Substitutions in a Minibinder Against an HPF/RaiA Family Protein

The target was an HPF/RaiA family ribosome-associated protein from Christiangramia.

Target sequence: MMLNQIHYVKIPESPALSNFTNRKLDLLRRRYDTIQNLHVHFKLENTRHGNAKVCAIECTTPGFRIHASATREYFEHALKTAMNELIKQLEKRNAVLQIV

Starting minibinder sequence: SDEEDDEELYEIIKERRRRRGRRAPRNLRRLIRNTLRRLRRKGIDVRAIVRRLRRKPTKENFEWFIQQIYSLFDDDDEDLEDSHKLVDTIYN

Structure prediction before any mutation:
């Protein structure tokens, strides 16, 4: 129904990373059925220690929007770290809402 | 043998880098050995991968090989550093 959106900011697209990302996003949607939109950005960022690989995830649900990002040596690691942070925020919001 | 397949892939990737004006990183044999060992453990036919890349070292076939490496990232949160480095080496 709703497709995941993956954006490569000023870097070449990677079909392998996109496929990997979509598989992870699909698992997330199965776990949290209130998710409306998932937007993932992959970019390089200059830091004090050189270029780093960034993954940012924006997640829209009814009533709120969640942002998580991570900077790691590899995009796959940045994605995993950002997703773990997003999951933590989703669990925190579910606990506050007491949806059970 | 596994050692022969590993060495053949090393030569294929080394040649790809040479054509792109790059040298093989000094750790390339380790990156390949560790990556192919994990692919074999998952039951992936590494000899078929090497044969396909030897016959047709095209952008499309290297992308297909990278897709096989990405299957390692689904199942293991353990450090797959050498496999991540191999992907970077193939892309750059």

The structures described here were modelled, and every effect on binding was judged from a computed score of the interface; nothing was measured at the bench.

1. The first variant carried glutamate in place of Asp74 and phenylalanine in place of Asp88. Asp74, in the binder's helix 4, formed salt bridges with target Arg23 and Lys24, and its backbone hydrogen-bonded to Lys24. Asp88, in helix 5, formed a salt bridge with target Lys53 and lay against target Tyr74. Introducing the pair gave a large predicted decline in binding, and the working design stayed as it was. The model could not place this variant reliably, so no new contacts can be described. Uncharged phenylalanine could not have kept the salt bridge to Lys53, which may have contributed, but the two effects cannot be separated.

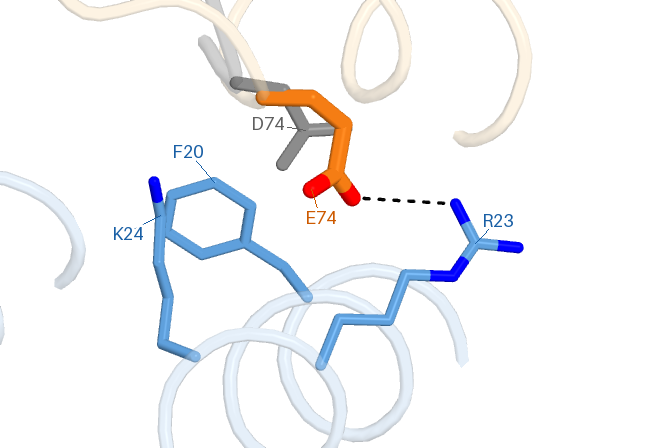
Glutamate in place of Asp74, with the old side chain in gray, the new one in orange and target residues Phe20, Arg23 and Lys24 in blue. The close-ups each come from a single predicted structure, whose polar contacts are dashed; the text goes by what most predictions agree on, which may be fewer bonds.

2. The second variant placed tyrosine in place of Glu63. This helix 4 glutamate rested against target Pro15 and hydrogen-bonded to the backbone of target Ala16. The substitution probably left the binder holding the target much less tightly, by the model's estimate, and it was not kept. No dependable placement emerged from which to read new contacts. A likely reason is the exchange of a small acidic group for a bulky, uncharged ring.

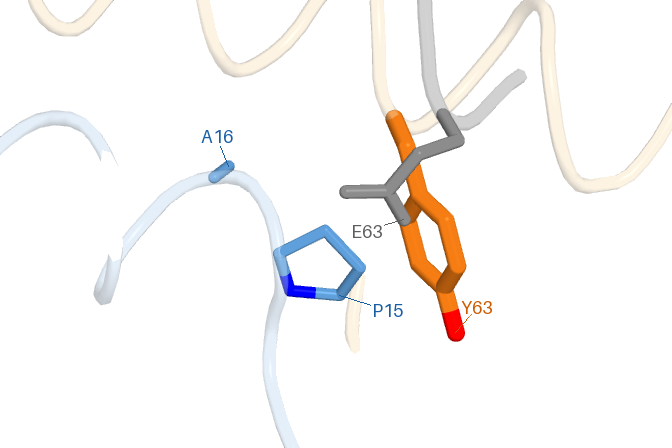
Tyrosine in place of Glu63, near target residues Pro15 and Ala16.

3. Next came isoleucine in place of Phe73, a helix 4 residue whose ring lay against target Phe20 and Glu76. As I read the predictions, this was a large loss for binding, and the working design was unchanged. The variant's position on the target was too uncertain for its contacts to be interpreted. Isoleucine is also greasy, so the loss of the aromatic ring, rather than of hydrophobic character, seems the likelier cause.

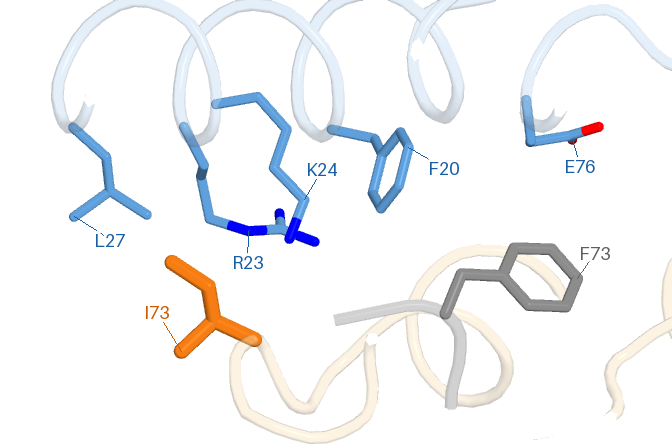
Isoleucine in place of Phe73, laid onto the earlier design's pose, with target residues Phe20, Arg23, Lys24, Leu27 and Glu76.

4. The fourth variant had leucine in place of His84. In helix 5, His84 was in contact with target Tyr74, Glu76 and His77, and hydrogen-bonded to the last two. The variant's predicted affinity for the target decreased, and His84 was retained. Leucine still touched all three residues but made neither hydrogen bond. Elsewhere, binder Glu81 lost its hydrogen bond to Tyr74, and Asp88 its packing against the same residue. Leucine's nonpolar side chain cannot hydrogen-bond, which probably accounts for at least part of the loss.

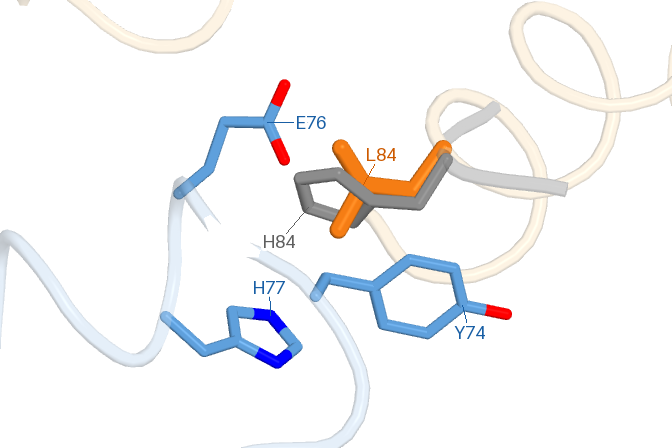
Leucine in place of His84, near target residues Tyr74, Glu76 and His77.

5. Two helix 4 substitutions were then combined: methionine in place of Gln67, which had rested on target Ala16, and asparagine in place of Asp74, with its salt bridges to target Arg23 and Lys24 and its backbone hydrogen bond to Lys24. The pair is worth a look because it was predicted to impair binding, and neither change was carried forward. Met67 touched both Ala16 and target Asn19, whereas Asn74 kept only slight contact with target Phe20 and Lys24. Asparagine has no charge with which to form salt bridges, a plausible cause, though the pair was not tested apart.

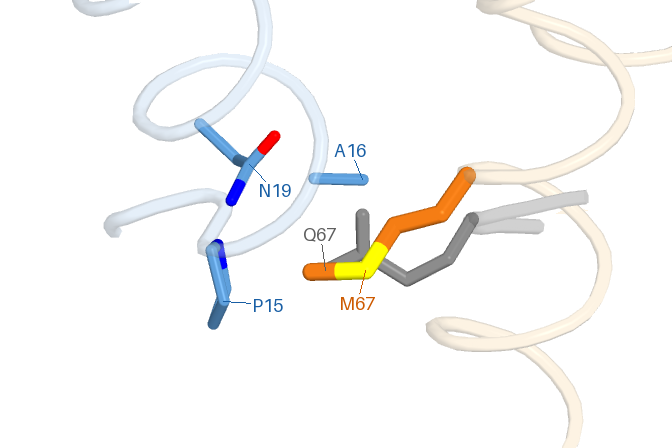
Methionine in place of Gln67, near target residues Pro15, Ala16 and Asn19.

6. The sixth variant combined leucine in place of Ile66 with glutamine in place of Asn92. Ile66, in helix 4, made only slight contact with target Ala16; Asn92, in the terminal loop, had no steady contact with the target. Introducing both gave a predicted improvement in binding, and the variant became the working design. Neither new residue gained a contact of note. Instead, the neighbouring binder residue Tyr91 exchanged its hydrogen bond to target Ser14 for one to the backbone of target Pro12, and lay against both residues. Asp74's backbone hydrogen bond to Lys24 was lost. The shift at Tyr91 may explain the gain, but which substitution prompted it is unresolved.

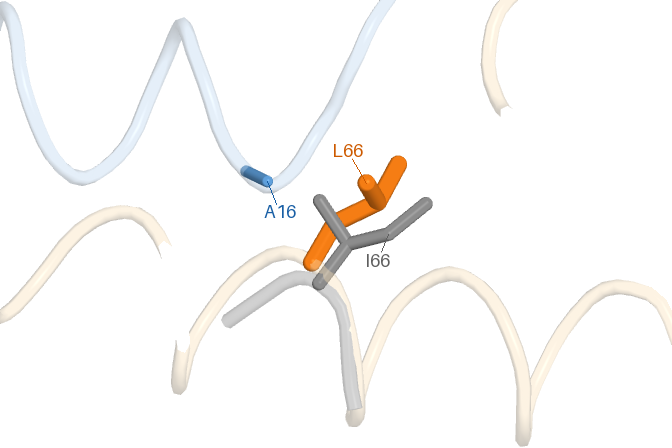
Leucine in place of Ile66, near target residue Ala16.

7. Lysine in place of Glu63 was next paired with leucine in place of Lys85. Glu63 still touched target Pro15 and hydrogen-bonded to the backbone of Ala16; Lys85, in helix 5, lay against target Tyr74. Together the substitutions probably left the binder holding the target far less tightly, as modelled, and both were dropped. The predicted complex was too uncertain to show what replaced the old contacts. Reversing the charge at position 63 is a plausible cause, but the change at 85 cannot be excluded.

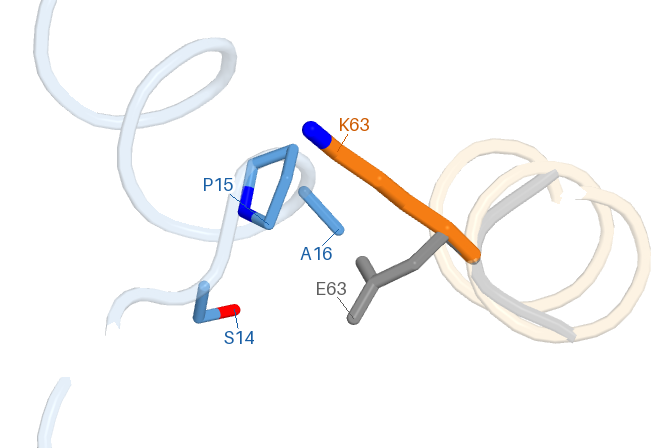
Lysine in place of Glu63, laid onto the earlier design's pose, with target residues Ser14, Pro15 and Ala16.

8. The eighth variant joined three substitutions: arginine in place of Lys14, leucine in place of Arg17 and aspartate in place of Gln67. The first two positions, in helix 1, had no steady contact with the target, while Gln67 rested on target Ala16. As I read it, the set was a predicted gain for binding, and all three were carried forward. Asp67 hydrogen-bonded to target Asn19, but Glu63 lost its hydrogen bond to the backbone of Ala16. The new polar contact may have helped; the helix 1 changes still touched nothing, and no single substitution can be credited.

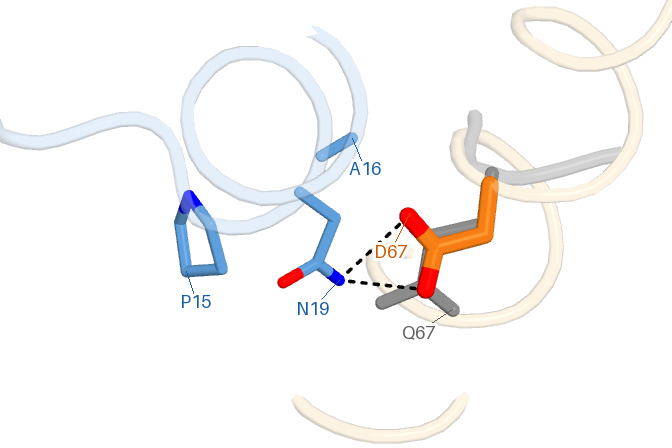
Aspartate in place of Gln67, near target residues Pro15, Ala16 and Asn19.

9. Valine in place of Tyr70 followed. This helix 4 tyrosine was in contact with target Ala16, Leu17, Phe20 and Glu76, and also hydrogen-bonded to Glu76. The variant's predicted affinity for the target decreased sharply, and Tyr70 was kept. The model settled on no trustworthy arrangement for the variant. Valine is smaller and has neither an aromatic ring nor a hydroxyl group, so it probably could not replace the tyrosine's combined packing and hydrogen bonding.

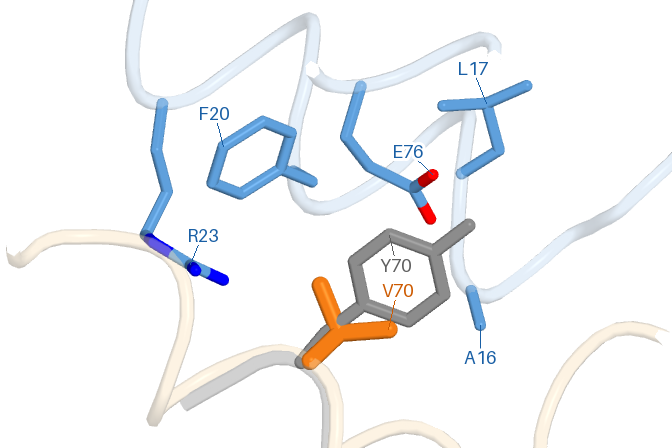
Valine in place of Tyr70, with target residues Ala16, Leu17, Phe20, Arg23 and Glu76.

10. The tenth variant had tyrosine in place of Arg16, a helix 1 residue without steady contact with the target. The substitution is worth a look because it was predicted to improve binding, and it entered the working design. Tyr16 made no steady contact either, and no other contact changed. The interface therefore offers no explanation for the gain.

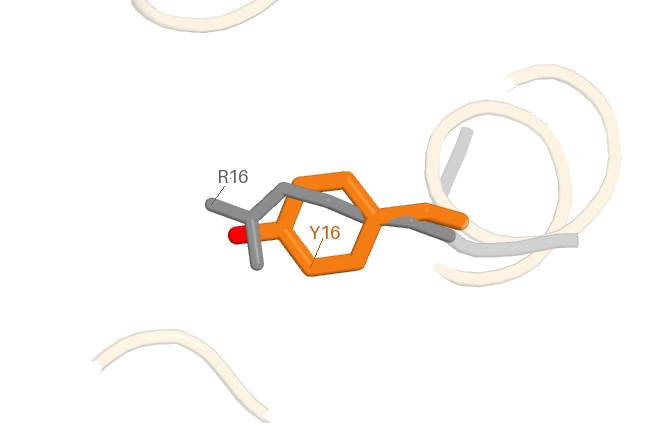
Tyrosine in place of Arg16, with no target residue close enough to be drawn.

11. Position 84 was revisited with asparagine in place of His84, which still contacted target Tyr74, Glu76 and His77 and hydrogen-bonded to the latter two. Introducing asparagine gave a large predicted decline in binding, and the histidine stayed. Asn84 made only slight contact with Glu76, and binder Glu81 again lost its hydrogen bond to Tyr74. Asparagine is polar but smaller than histidine and has no ring, which probably explains the lost packing.

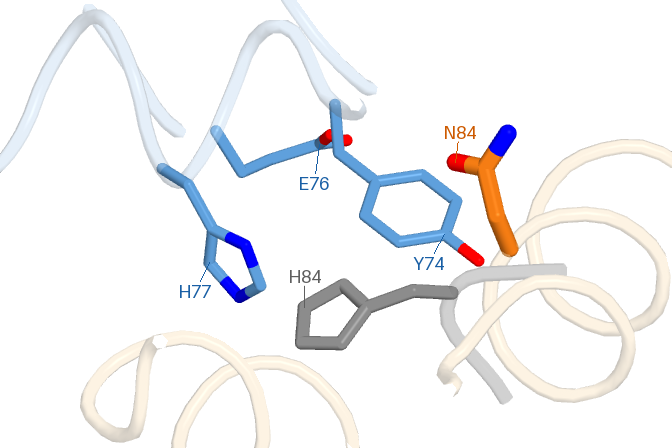
Asparagine in place of His84, near target residues Tyr74, Glu76 and His77.

12. The twelfth variant carried histidine in place of Tyr91, the helix 5 residue that hydrogen-bonded to the backbone of target Pro12 and lay against Pro12 and Ser14. It probably left the binder holding the target less tightly, according to the prediction, and was not adopted. His91 hydrogen-bonded to the backbone of target Glu13 instead and kept its packing only against Ser14. Asp67 gained packing on Ala16, while Lys85 lost its contact with Tyr74. Histidine's smaller side chain may have cost the contact with Pro12.

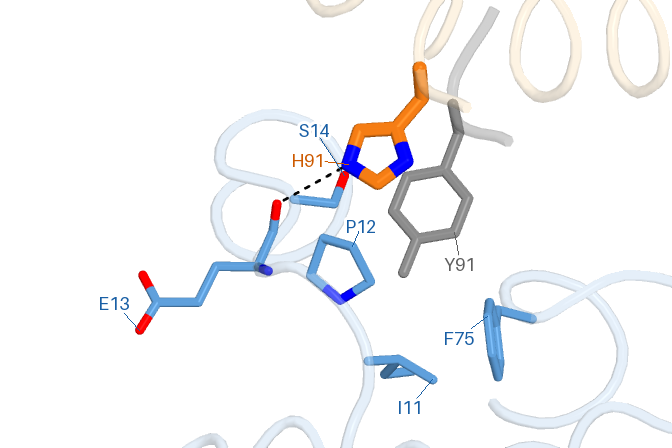
Histidine in place of Tyr91, with target residues Ile11, Pro12, Glu13, Ser14 and Phe75.

13. Alanine in place of Asp67 was then tried. In the working design at this stage, Asp67 made only slight contact with target Ala16, Asn19 and Arg23. As I read the prediction, the substitution was close to a non-event for binding, and aspartate was retained. Ala67 kept a slight contact with Ala16, while Glu63 gained packing and a hydrogen bond at target Ser14. That gain may have offset what little the aspartate had contributed.

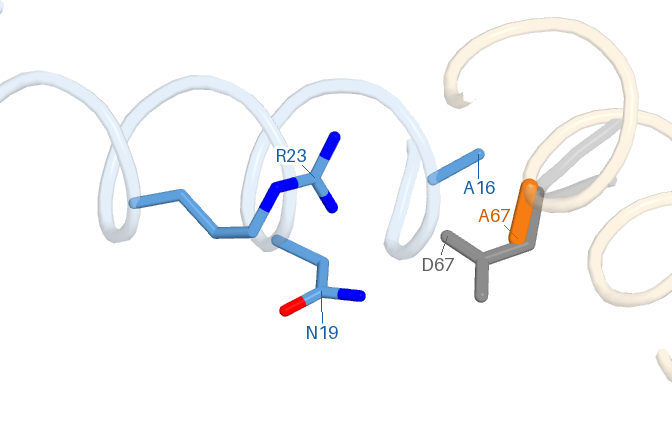
Alanine in place of Asp67, near target residues Ala16, Asn19 and Arg23.

14. The next variant had arginine in place of Lys59, a helix 4 residue with no steady contact with the target. Its predicted affinity for the target increased, and the substitution was carried forward. Arg59 hydrogen-bonded to the backbone of target Glu13, and Glu63 gained packing and a hydrogen bond at Ser14. Arginine keeps lysine's positive charge but has a larger group with more capacity for hydrogen bonding, which probably favored the new contact.

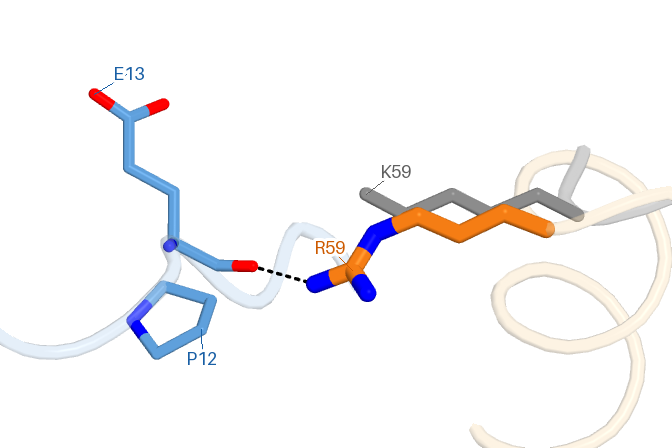
Arginine in place of Lys59, near target residues Pro12 and Glu13.

15. Three substitutions were combined here: threonine in place of Leu66, leucine in place of Tyr70 and arginine in place of Lys85. Leu66 made slight contact with target Ala16; Tyr70 touched Ala16, Leu17, Phe20 and Glu76 and hydrogen-bonded to Glu76; Lys85 lay against Tyr74. The set is worth a look because it was predicted to impair binding severely, and none of it was kept. The variant's modelled placement was too unsure to yield contacts. Leucine lacks tyrosine's ring and hydroxyl, a likely contributor, but the other two changes remain possible causes.

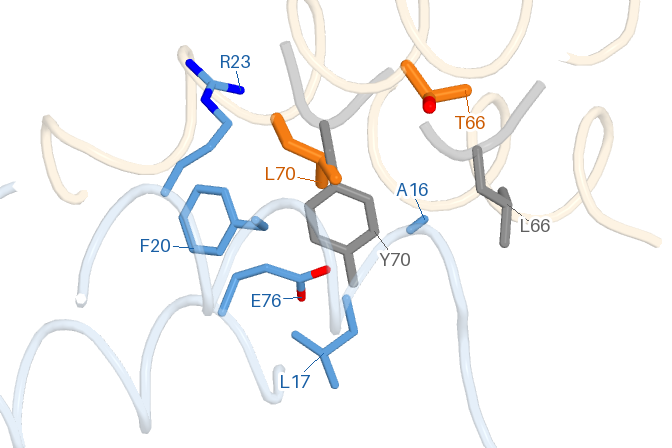
Leucine in place of Tyr70 and threonine in place of Leu66, with target residues Ala16, Leu17, Phe20, Arg23 and Glu76.

16. This variant combined arginine in place of Glu63, methionine in place of Phe73 and arginine in place of His84. Glu63 touched target Ser14 and Pro15 and hydrogen-bonded to Ser14 and the backbone of Ala16; Phe73 lay against Phe20 and Glu76; His84 contacted Tyr74, Glu76 and His77, with hydrogen bonds to the last two. Introducing all three gave a large predicted decline in binding, and the working design stood. Arg63 kept only Pro15. Met73 still touched Phe20 and Glu76, and its backbone hydrogen-bonded to target Lys80. Arg84 formed a salt bridge with Glu76 and lay against Tyr74, but sat near the like charge of Lys80. Tyr70 lost its hydrogen bond to Glu76. The lost hydrogen bonds probably outweighed the new salt bridge, though the three changes cannot be ranked.

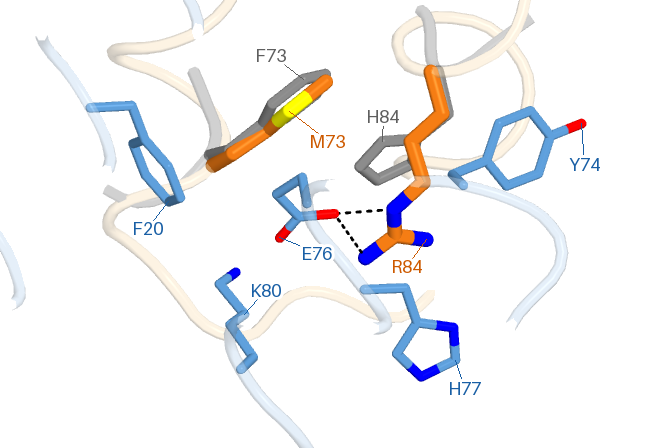
Arginine in place of His84 and methionine in place of Phe73, with target residues Phe20, Tyr74, Glu76, His77 and Lys80.

17. Asparagine in place of Phe73 removed the ring that lay against target Phe20 and Glu76. It probably left the binder holding the target far less tightly, in the model's estimate, and phenylalanine was retained. No reliable placement was obtained. Asparagine is small and polar, and so a poor substitute for an aromatic ring beside Phe20.

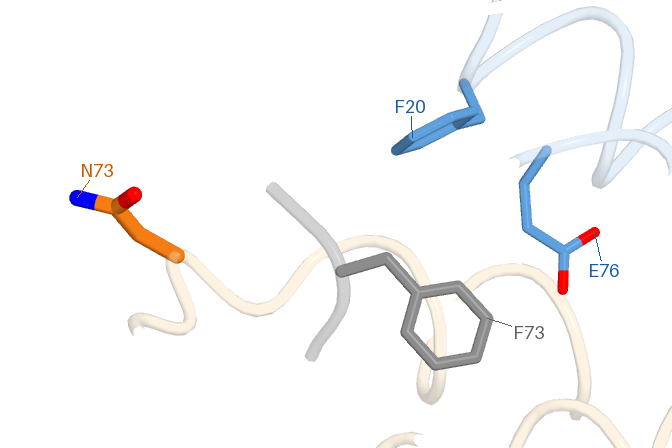
Asparagine in place of Phe73, laid onto the earlier design's pose, with target residues Phe20 and Glu76.

The best design overall was the working design established with arginine at position 59. It also carried Arg14, Tyr16, Leu17, Leu66, Asp67 and Gln92, and was predicted to bind far more tightly than the starting minibinder.

Final minibinder sequence: SDEEDDEELYEIIREYLRRRGRRAPRNLRRLIRNTLRRLRRKGIDVRAIVRRLRRKPTRENFEWFLDQIYSLFDDDDEDLEDSHKLVDTIYQ

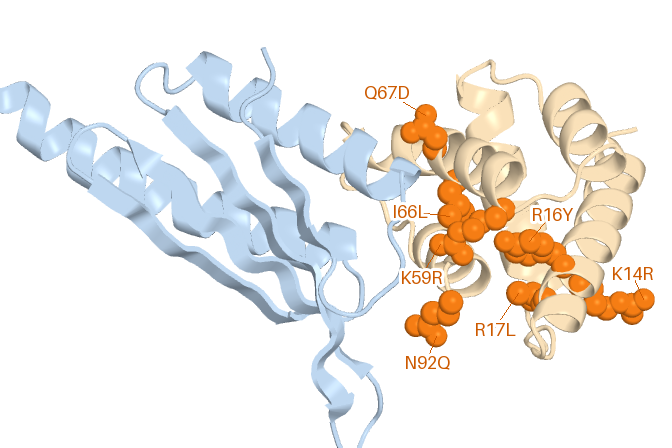
The whole final complex, with the target in pale blue, the binder in pale orange and the side chains that differ from the start as orange spheres.

What this target wants from a binder, so far as the predictions show, is a helix 4 with aromatic residues at its centre and polar or charged ones around them. Tyrosine at 70 and phenylalanine at 73 are favored against target Phe20 and Glu76; aliphatic or small polar replacements there are best avoided. Position 63 favors glutamate, which can hydrogen-bond near Ser14 and Ala16: tyrosine failed there alone, and lysine and arginine failed in combinations. Aspartate at 74 suits the positive charges of Arg23 and Lys24, although its replacements were only tested alongside other changes. Arginine at 59 is favored for its contact with the backbone of Glu13.

In helix 5, position 84 favors histidine, which both packs and hydrogen-bonds; leucine kept only the packing, and asparagine kept little of either. Tyrosine is preferred to histidine at 91, beside Pro12 and Ser14. Aspartate at 88 pairs with Lys53, but its importance was never isolated, nor was that of lysine at 85. Position 67 appears tolerant, since aspartate and alanine were predicted to be about equal. Finally, the helix 1 substitution at 16 brought a predicted gain without touching the target, a reminder that contacts alone do not account for every result.